User: The target is a YbjN domain-containing protein from Streptomyces: MSTFDEYLTDWEFGEDWRPVVEHLAARVTSWPRGAPEPEDFCVDFPVDVLWTDGLLVWTSLVDPVRNMISTCLGGQIDRTGLRCGILNPHNPGDRLDCRFVLLGEGRSLSDLADVLLDWVAVEAARAARTRAEIRATGG

The starting nanobody is: QVQLVESGGGLVQAGGSLRLSCAASGFIYYIIKMAWYRQAPGKEREWVAAIRSRNGATKYADSVKGRFTISRDNAKNTVYLQMNSLKPEDTAVYYCYVRAHREYWGQGTQVTVSA

Predicted structure:
Amino acid sequence: MSTFDEYLTDWEFGEDWRPVVEHLAARVTSWPRGAPEPEDFCVDFPVDVLWTDGLLVWTSLVDPVRNMISTCLGGQIDRTGLRCGILNPHNPGDRLDCRFVLLGEGRSLSDLADVLLDWVAVEAARAARTRAEIRATGG
Amino acid sequence: QVQLVESGGGLVQAGGSLRLSCAASGFIYYIIKMAWYRQAPGKEREWVAAIRSRNGATKYADSVKGRFTISRDNAKNTVYLQMNSLKPEDTAVYYCYVRAHREYWGQGTQVTVSA
Repeated sequence: MSTFDEYLTDWEFGEDWRPVVEHLAARVTSWPRGAPEPEDFCVDFPVDVLWTDGLLVWTSLVDPVRNMISTCLGGQIDRTGLRCGILNPHNPGDRLDCRFVLLGEGRSLSDLADVLLDWVAVEAARAARTRAEIRATGG
Repeated sequence: QVQLVESGGGLVQAGGSLRLSCAASGFIYYIIKMAWYRQAPGKEREWVAAIRSRNGATKYADSVKGRFTISRDNAKNTVYLQMNSLKPEDTAVYYCYVRAHREYWGQGTQVTVSA
């Protein structure tokens, strides 16, 4: 069963969003191993809009030594565009600490999904560099 | 570390009822949804019902709609499946499913409905 199959099995909202989830699944299946892993990607109902009008996508960076989530990165795609940022792993749908906004005018939902995943890749690499710098300074 | 433990399966006559329970133990981050799947001998595993944490939305496979009810106790991270008006066709191993940051599956509980 793929990472996103469970989302598609109970699809009762927003048929427009099925192709977007399928596009995300294809991209995530080919995701390079490391932090995050392909299995760490999730989809859920959007924050702050009707659940049929958007998509929340997020992933978790897991500390391999402690086996605990160190940070949760994600974004929301809706009619206004894309918002990306930091989420609370204990309640991701509560609030998105927004760090990046892209207006959706003239862009497909799949284009916005690609930008979301590109943002996650950049931010995950930034988190890895920060961890390496802390270790190099002893602390 | 996370364990899902199903209970409530057994043998029942057609027309009867059973209530399945599934308790999640261990540390779990946010739960996106909980669900039940089933697998009859020689068949592929099929989705039965789901309940989402946000909005409490529920959905059912057509084959069980009106007969089965999924519910959840958020305080206990426990999901239930009330199965009424059981038919021999409902005979299967029933699997608990939890989606959080990763997916988790139970070991399954046998439900057998005799004619």

How does it sit?

Advisor: All structures and outcomes here are computed, and none is measured. Numbering is sequential along each chain. In the nanobody's CDR1, Y29 and Y30 lie against the target's P89 to P92 loop, and I32 against its C42, D44 and W58. The nanobody's K33, R52, R99 and R102 form salt bridges with an acidic surface made of E6, D10, D40 and D44.

User: What do the nanobody mutations R52K and A57T do?

Advisor: The pair is predicted to bind more tightly and becomes the current lead. In CDR2, K52 keeps the bridge to target D44 but trades Y7, D10 and F45 for W11. Neither residue at 57 steadily touches the target. The nanobody's Y30 gains a hydrogen bond to D44, which may help.

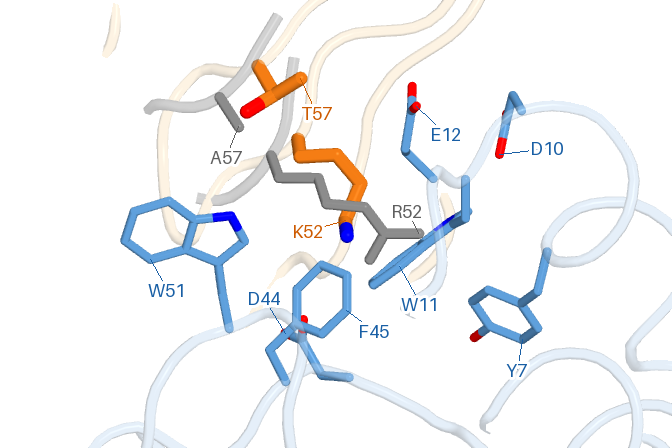
R52K and A57T near target D10, W11 and D44, with old side chains gray, new ones orange and target residues blue. Throughout, dashed lines are the polar contacts of just the one model drawn; the text follows the consensus of the predictions, so the two can differ.

User: What about K33W with R102K?

Advisor: Predicted binding is much weaker, with no reliable placement. K33 bridged to target D10, and R102 in CDR3 to D40. Tryptophan replaces a charge with bulk, a plausible cause, though R102K may contribute.

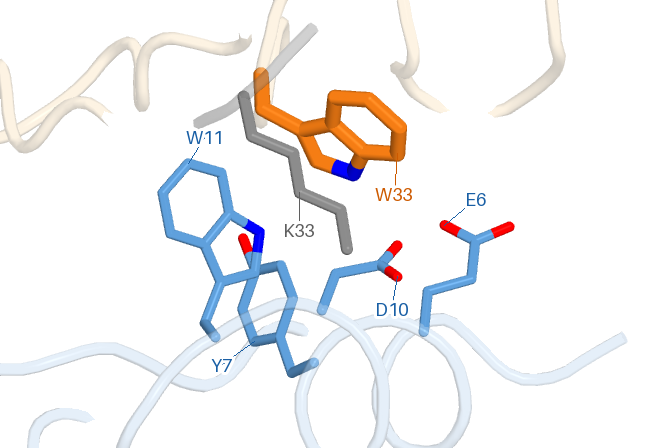
K33W near target E6 and D10.

User: And K33P with A100S?

Advisor: This is also predicted to bind far more weakly, and its position is uncertain. A100 in CDR3 only grazed target C42. Proline cannot bridge to D10 and constrains the backbone, so I suspect K33P more.

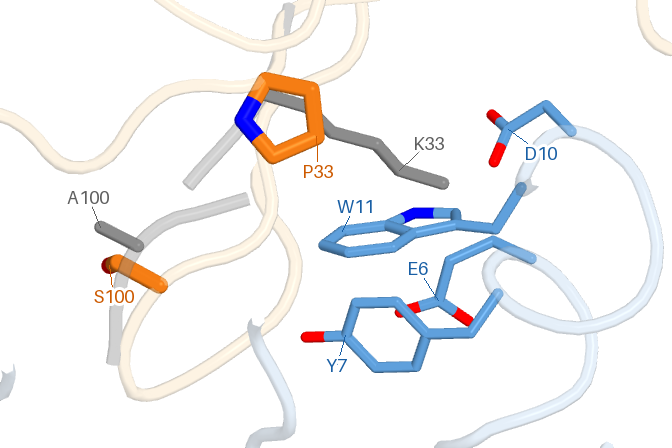
K33P and A100S, laid onto the earlier design's pose, with target E6 and D10.

User: How do Y29L and A100M fare?

Advisor: They are predicted to bind more weakly. L29 still touches target I69 but loses tyrosine's hydrogen bond to that backbone and its contacts with P89 and H90. M100 merely brushes C42, and the nanobody's H101 leaves I69.

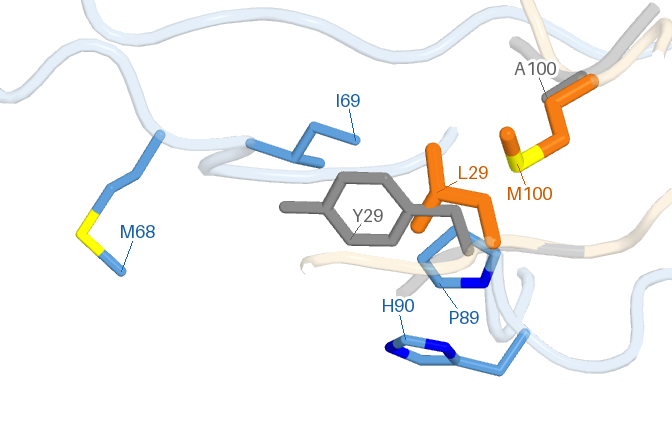
Y29L and A100M with target I69, P89 and H90.

User: What does a trial of I28Y and Y97R give?

Advisor: Much weaker predicted binding, without a dependable arrangement. I28 in CDR1 bonded through its backbone to target H90, and Y97 in CDR3 hydrogen-bonded to E6. Arginine might seem suited to glutamate, so the contacts leave this unexplained.

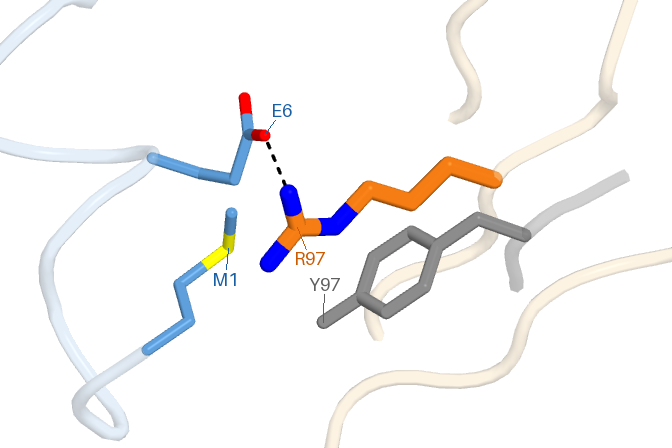
Y97R near target M1 and E6.

User: Y29T with N55I?

Advisor: The design is expected to bind far more weakly, and the model cannot place it. N55 in CDR2 hardly met target W51. Threonine is probably too short to span I69, P89 and H90 as Y29 did.

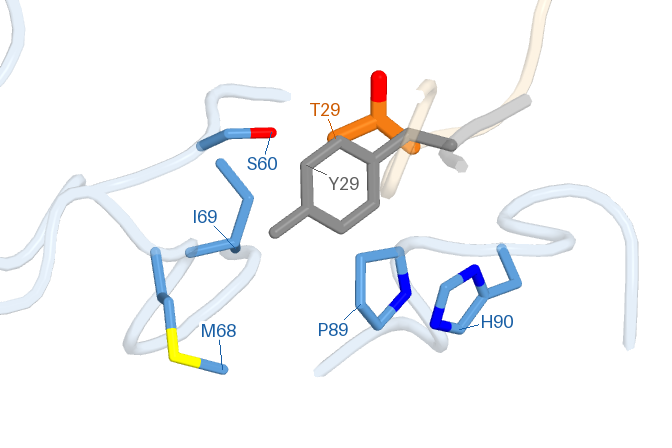
Y29T near target I69, P89 and H90.

User: And Y30K with I32L, both in CDR1?

Advisor: Predicted binding weakens sharply, leaving no settled complex. Y30 bonded to target D44 and lay against W58 and H90 to P92, while I32 touched C42 and W58. Losing the ring or moving the branch could each spoil that fit.

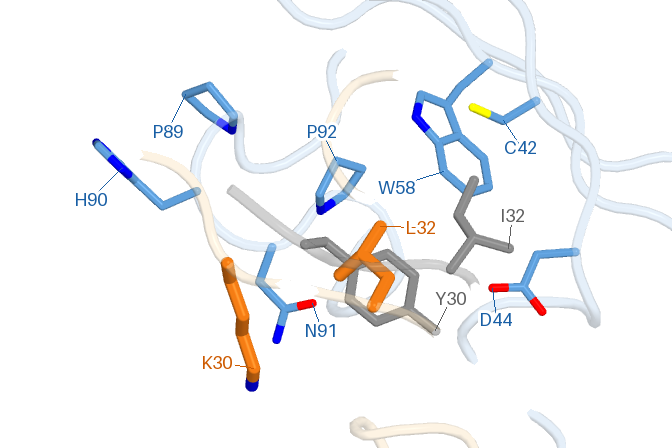
Y30K and I32L near target C42, D44, W58 and P92.

User: What happens with R99K and E103R in CDR3?

Advisor: This design is predicted to bind more tightly and takes over as the current lead. E103 sat beside target E6, like charge against like. R103 bridges to it and bonds to M1's backbone. K99 gives up arginine's E6 bridge for hydrogen bonds to T3 and the E39 backbone. Removing the repulsion probably helps, though neither mutation appears alone.

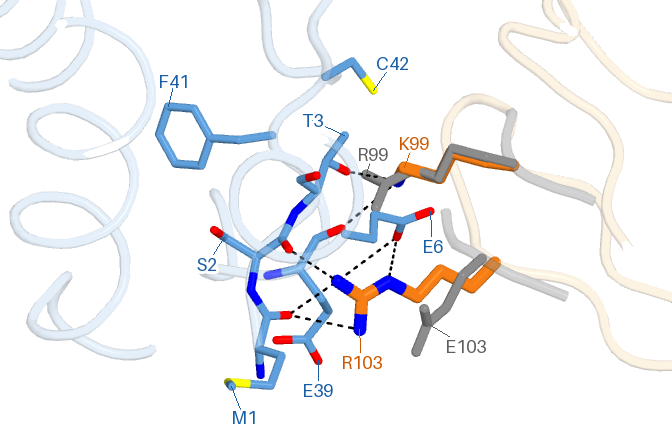
R99K and E103R with target M1, T3, E6 and E39.

User: Next, R54I and A100V?

Advisor: They are predicted to bind much more weakly, with no trustworthy placement. R54 in CDR2 touched target D44, F45 and V47 and bonded to the backbones of F45 and P92. Isoleucine's side chain cannot make such bonds. A100 had only skimmed C42.

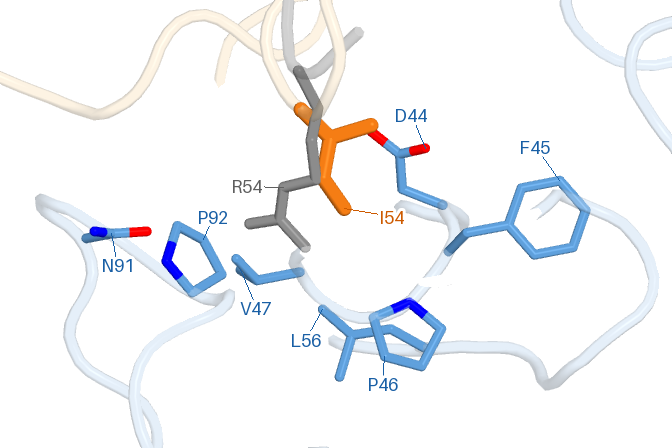
R54I near target D44, F45, V47 and P92.

User: What about K52R with H101N?

Advisor: Binding is predicted to be weaker. R52 swaps target W11 for Y7, F45 and a D10 bridge, while N101 in CDR3 keeps I69 but loses S60. The extra bridge does not ensure a gain, and either mutation could be responsible.

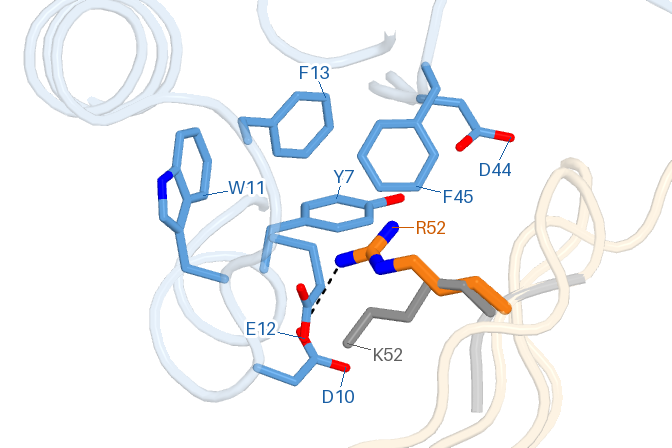
K52R near target Y7, D10, W11 and F45.

User: And Y30R with Y97R?

Advisor: The model predicts far weaker binding and finds no convincing fit. Both tyrosines offered a ring and a hydrogen bond, Y30 to target D44 and Y97 to E6. Positive charge alone seems a poor substitute in at least one site.

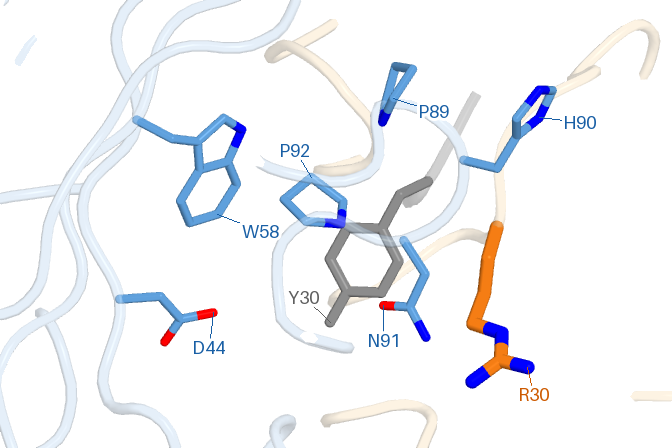
Y30R near target D44, W58 and H90.

User: How about K59R and Y97F?

Advisor: Tighter binding is predicted, making this the current lead. In CDR2, R59 keeps only target D10, dropping T9, W11 and the E12 bridge. F97 rests against E6 without the hydrogen bond, and the nanobody's K33 loses a bridge to E6. Elsewhere its Y30 gains N91 but loses W58, Y37 reaches M1, and K52 reaches E12. These trades do not clearly explain the gain.

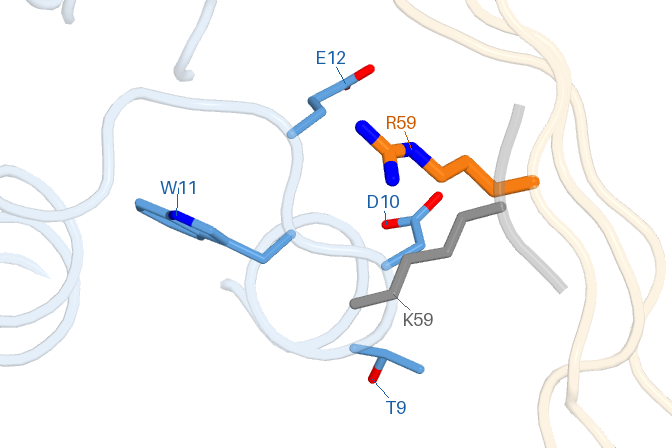
K59R near target T9, D10, W11 and E12.

User: What do Y29M and Y30W do?

Advisor: They are predicted to bind much more weakly. M29 retains only contact with target I69, and W30 only N91 and P92. The hydrogen bonds to I69 and D44 vanish, as do both contacts with H90, which likely explains the drop.

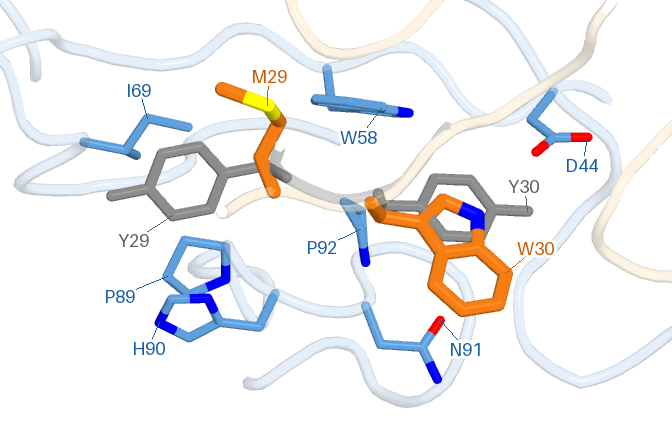
Y29M and Y30W with target D44, I69 and H90.

User: Y29V with A50E?

Advisor: Predicted binding is far weaker, and the placement unresolved. Valine lacks the reach and hydroxyl that Y29 used at target I69. In CDR2, A50 lay just beside D10, which would probably repel a glutamate.

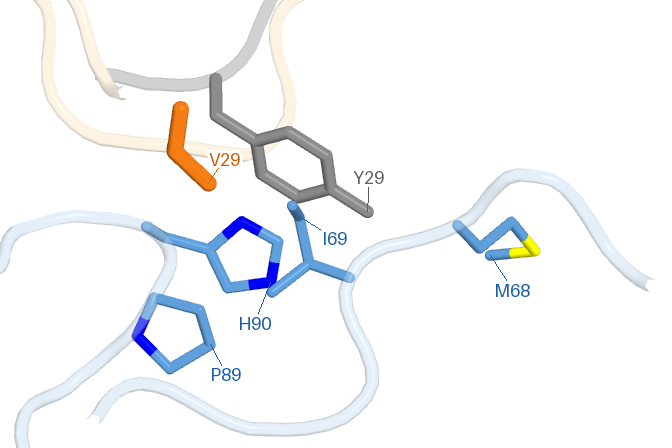
Y29V near target I69, P89 and H90.

User: And Y30F with R54S?

Advisor: This pair is expected to bind much more weakly, with no reliable structure. Phenylalanine lacks the hydroxyl for target D44, and serine is probably too short for R54's bonds to the F45 and P46 backbones.

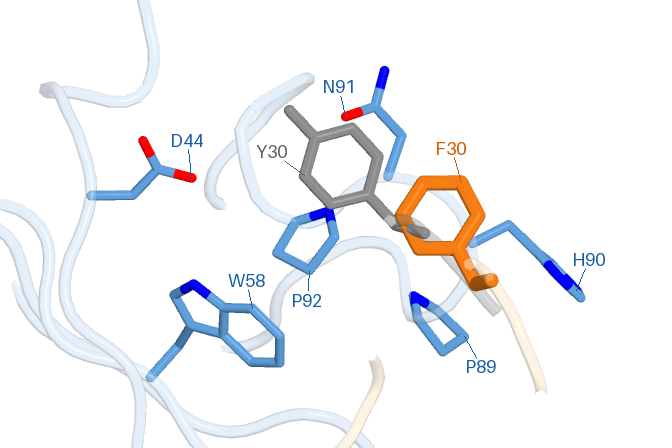
Y30F near target D44, H90 and P92.

User: What if Y30F comes with Y29W?

Advisor: Again the prediction is far weaker binding and an uncertain position. Both residues stay aromatic, but the hydroxyls that served target I69 and D44 are gone, suggesting that rings alone are insufficient.

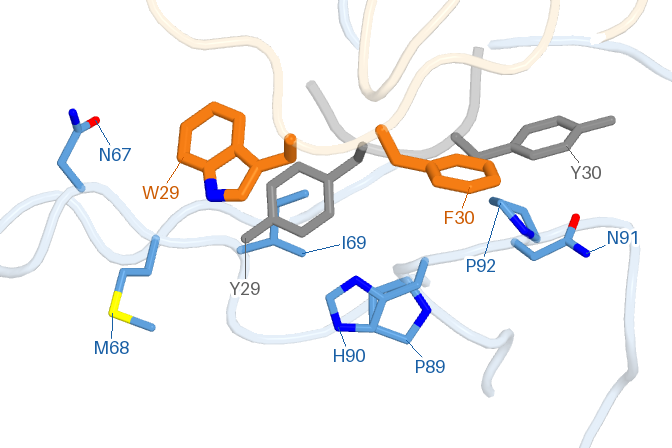
Y29W and Y30F near target I69, P89 and H90.

User: What about K52N with R102K?

Advisor: The design is predicted to bind much more weakly. N52 hydrogen-bonds to target E12 but loses F45 and the D44 bridge, and K102 only grazes D40 where arginine bridged to it. The nanobody's R54 picks up a D44 bridge, apparently too little to compensate.

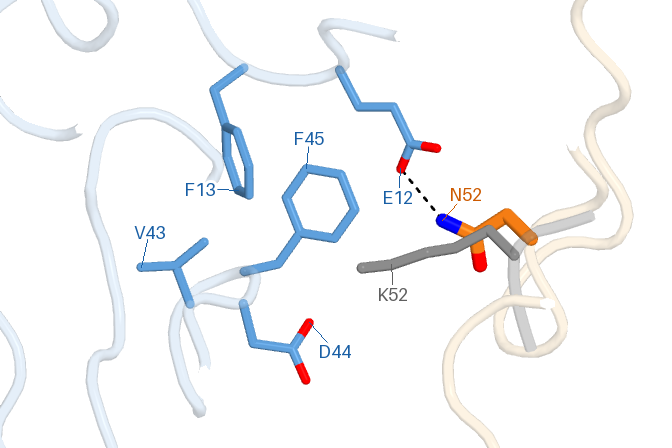
K52N near target E12, D44 and F45.

User: Which design is best overall?

Advisor: The one carrying R52K, A57T, K59R, Y97F, R99K and E103R. It is predicted to bind much more tightly than the start, with a confidently modelled interface: QVQLVESGGGLVQAGGSLRLSCAASGFIYYIIKMAWYRQAPGKEREWVAAIKSRNGTTRYADSVKGRFTISRDNAKNTVYLQMNSLKPEDTAVYYCFVKAHRRYWGQGTQVTVSA

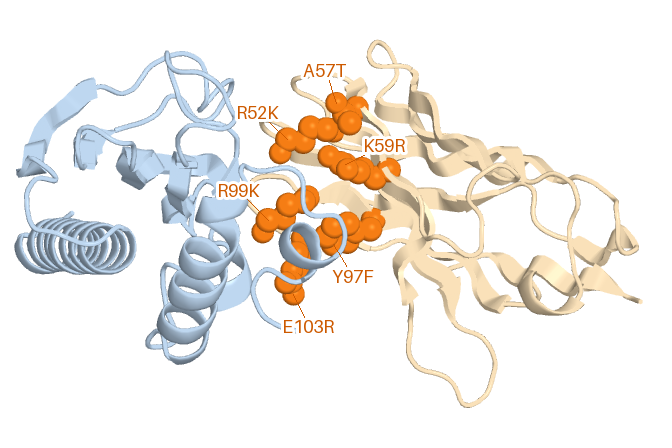
The final complex, target pale blue and nanobody pale orange, with side chains that differ from the start as orange spheres.

User: So what does this target want from a binder?

Advisor: The predictions favor tyrosines at nanobody positions 29 and 30, whose rings lie along the target's P89 to P92 loop and whose hydroxyls can bond to the I69 backbone and D44. I32 supplies a hydrophobic contact with C42 and W58.

They also favor well-placed positive side chains on the acidic surface: the nanobody's K33 at D10, K52 at D44, K99 and R103 at E6, and R102 at D40. Its R54 offers long reach to the F45 and P46 backbones, and position 97 suits an aromatic ring, with or without a hydroxyl.

The predictions argue against acidic residues facing E6 or D10, replacing either CDR1 tyrosine, arginine at 97, and treating lysine and arginine as interchangeable. Every trial changes two residues, so each single-position preference is an inference.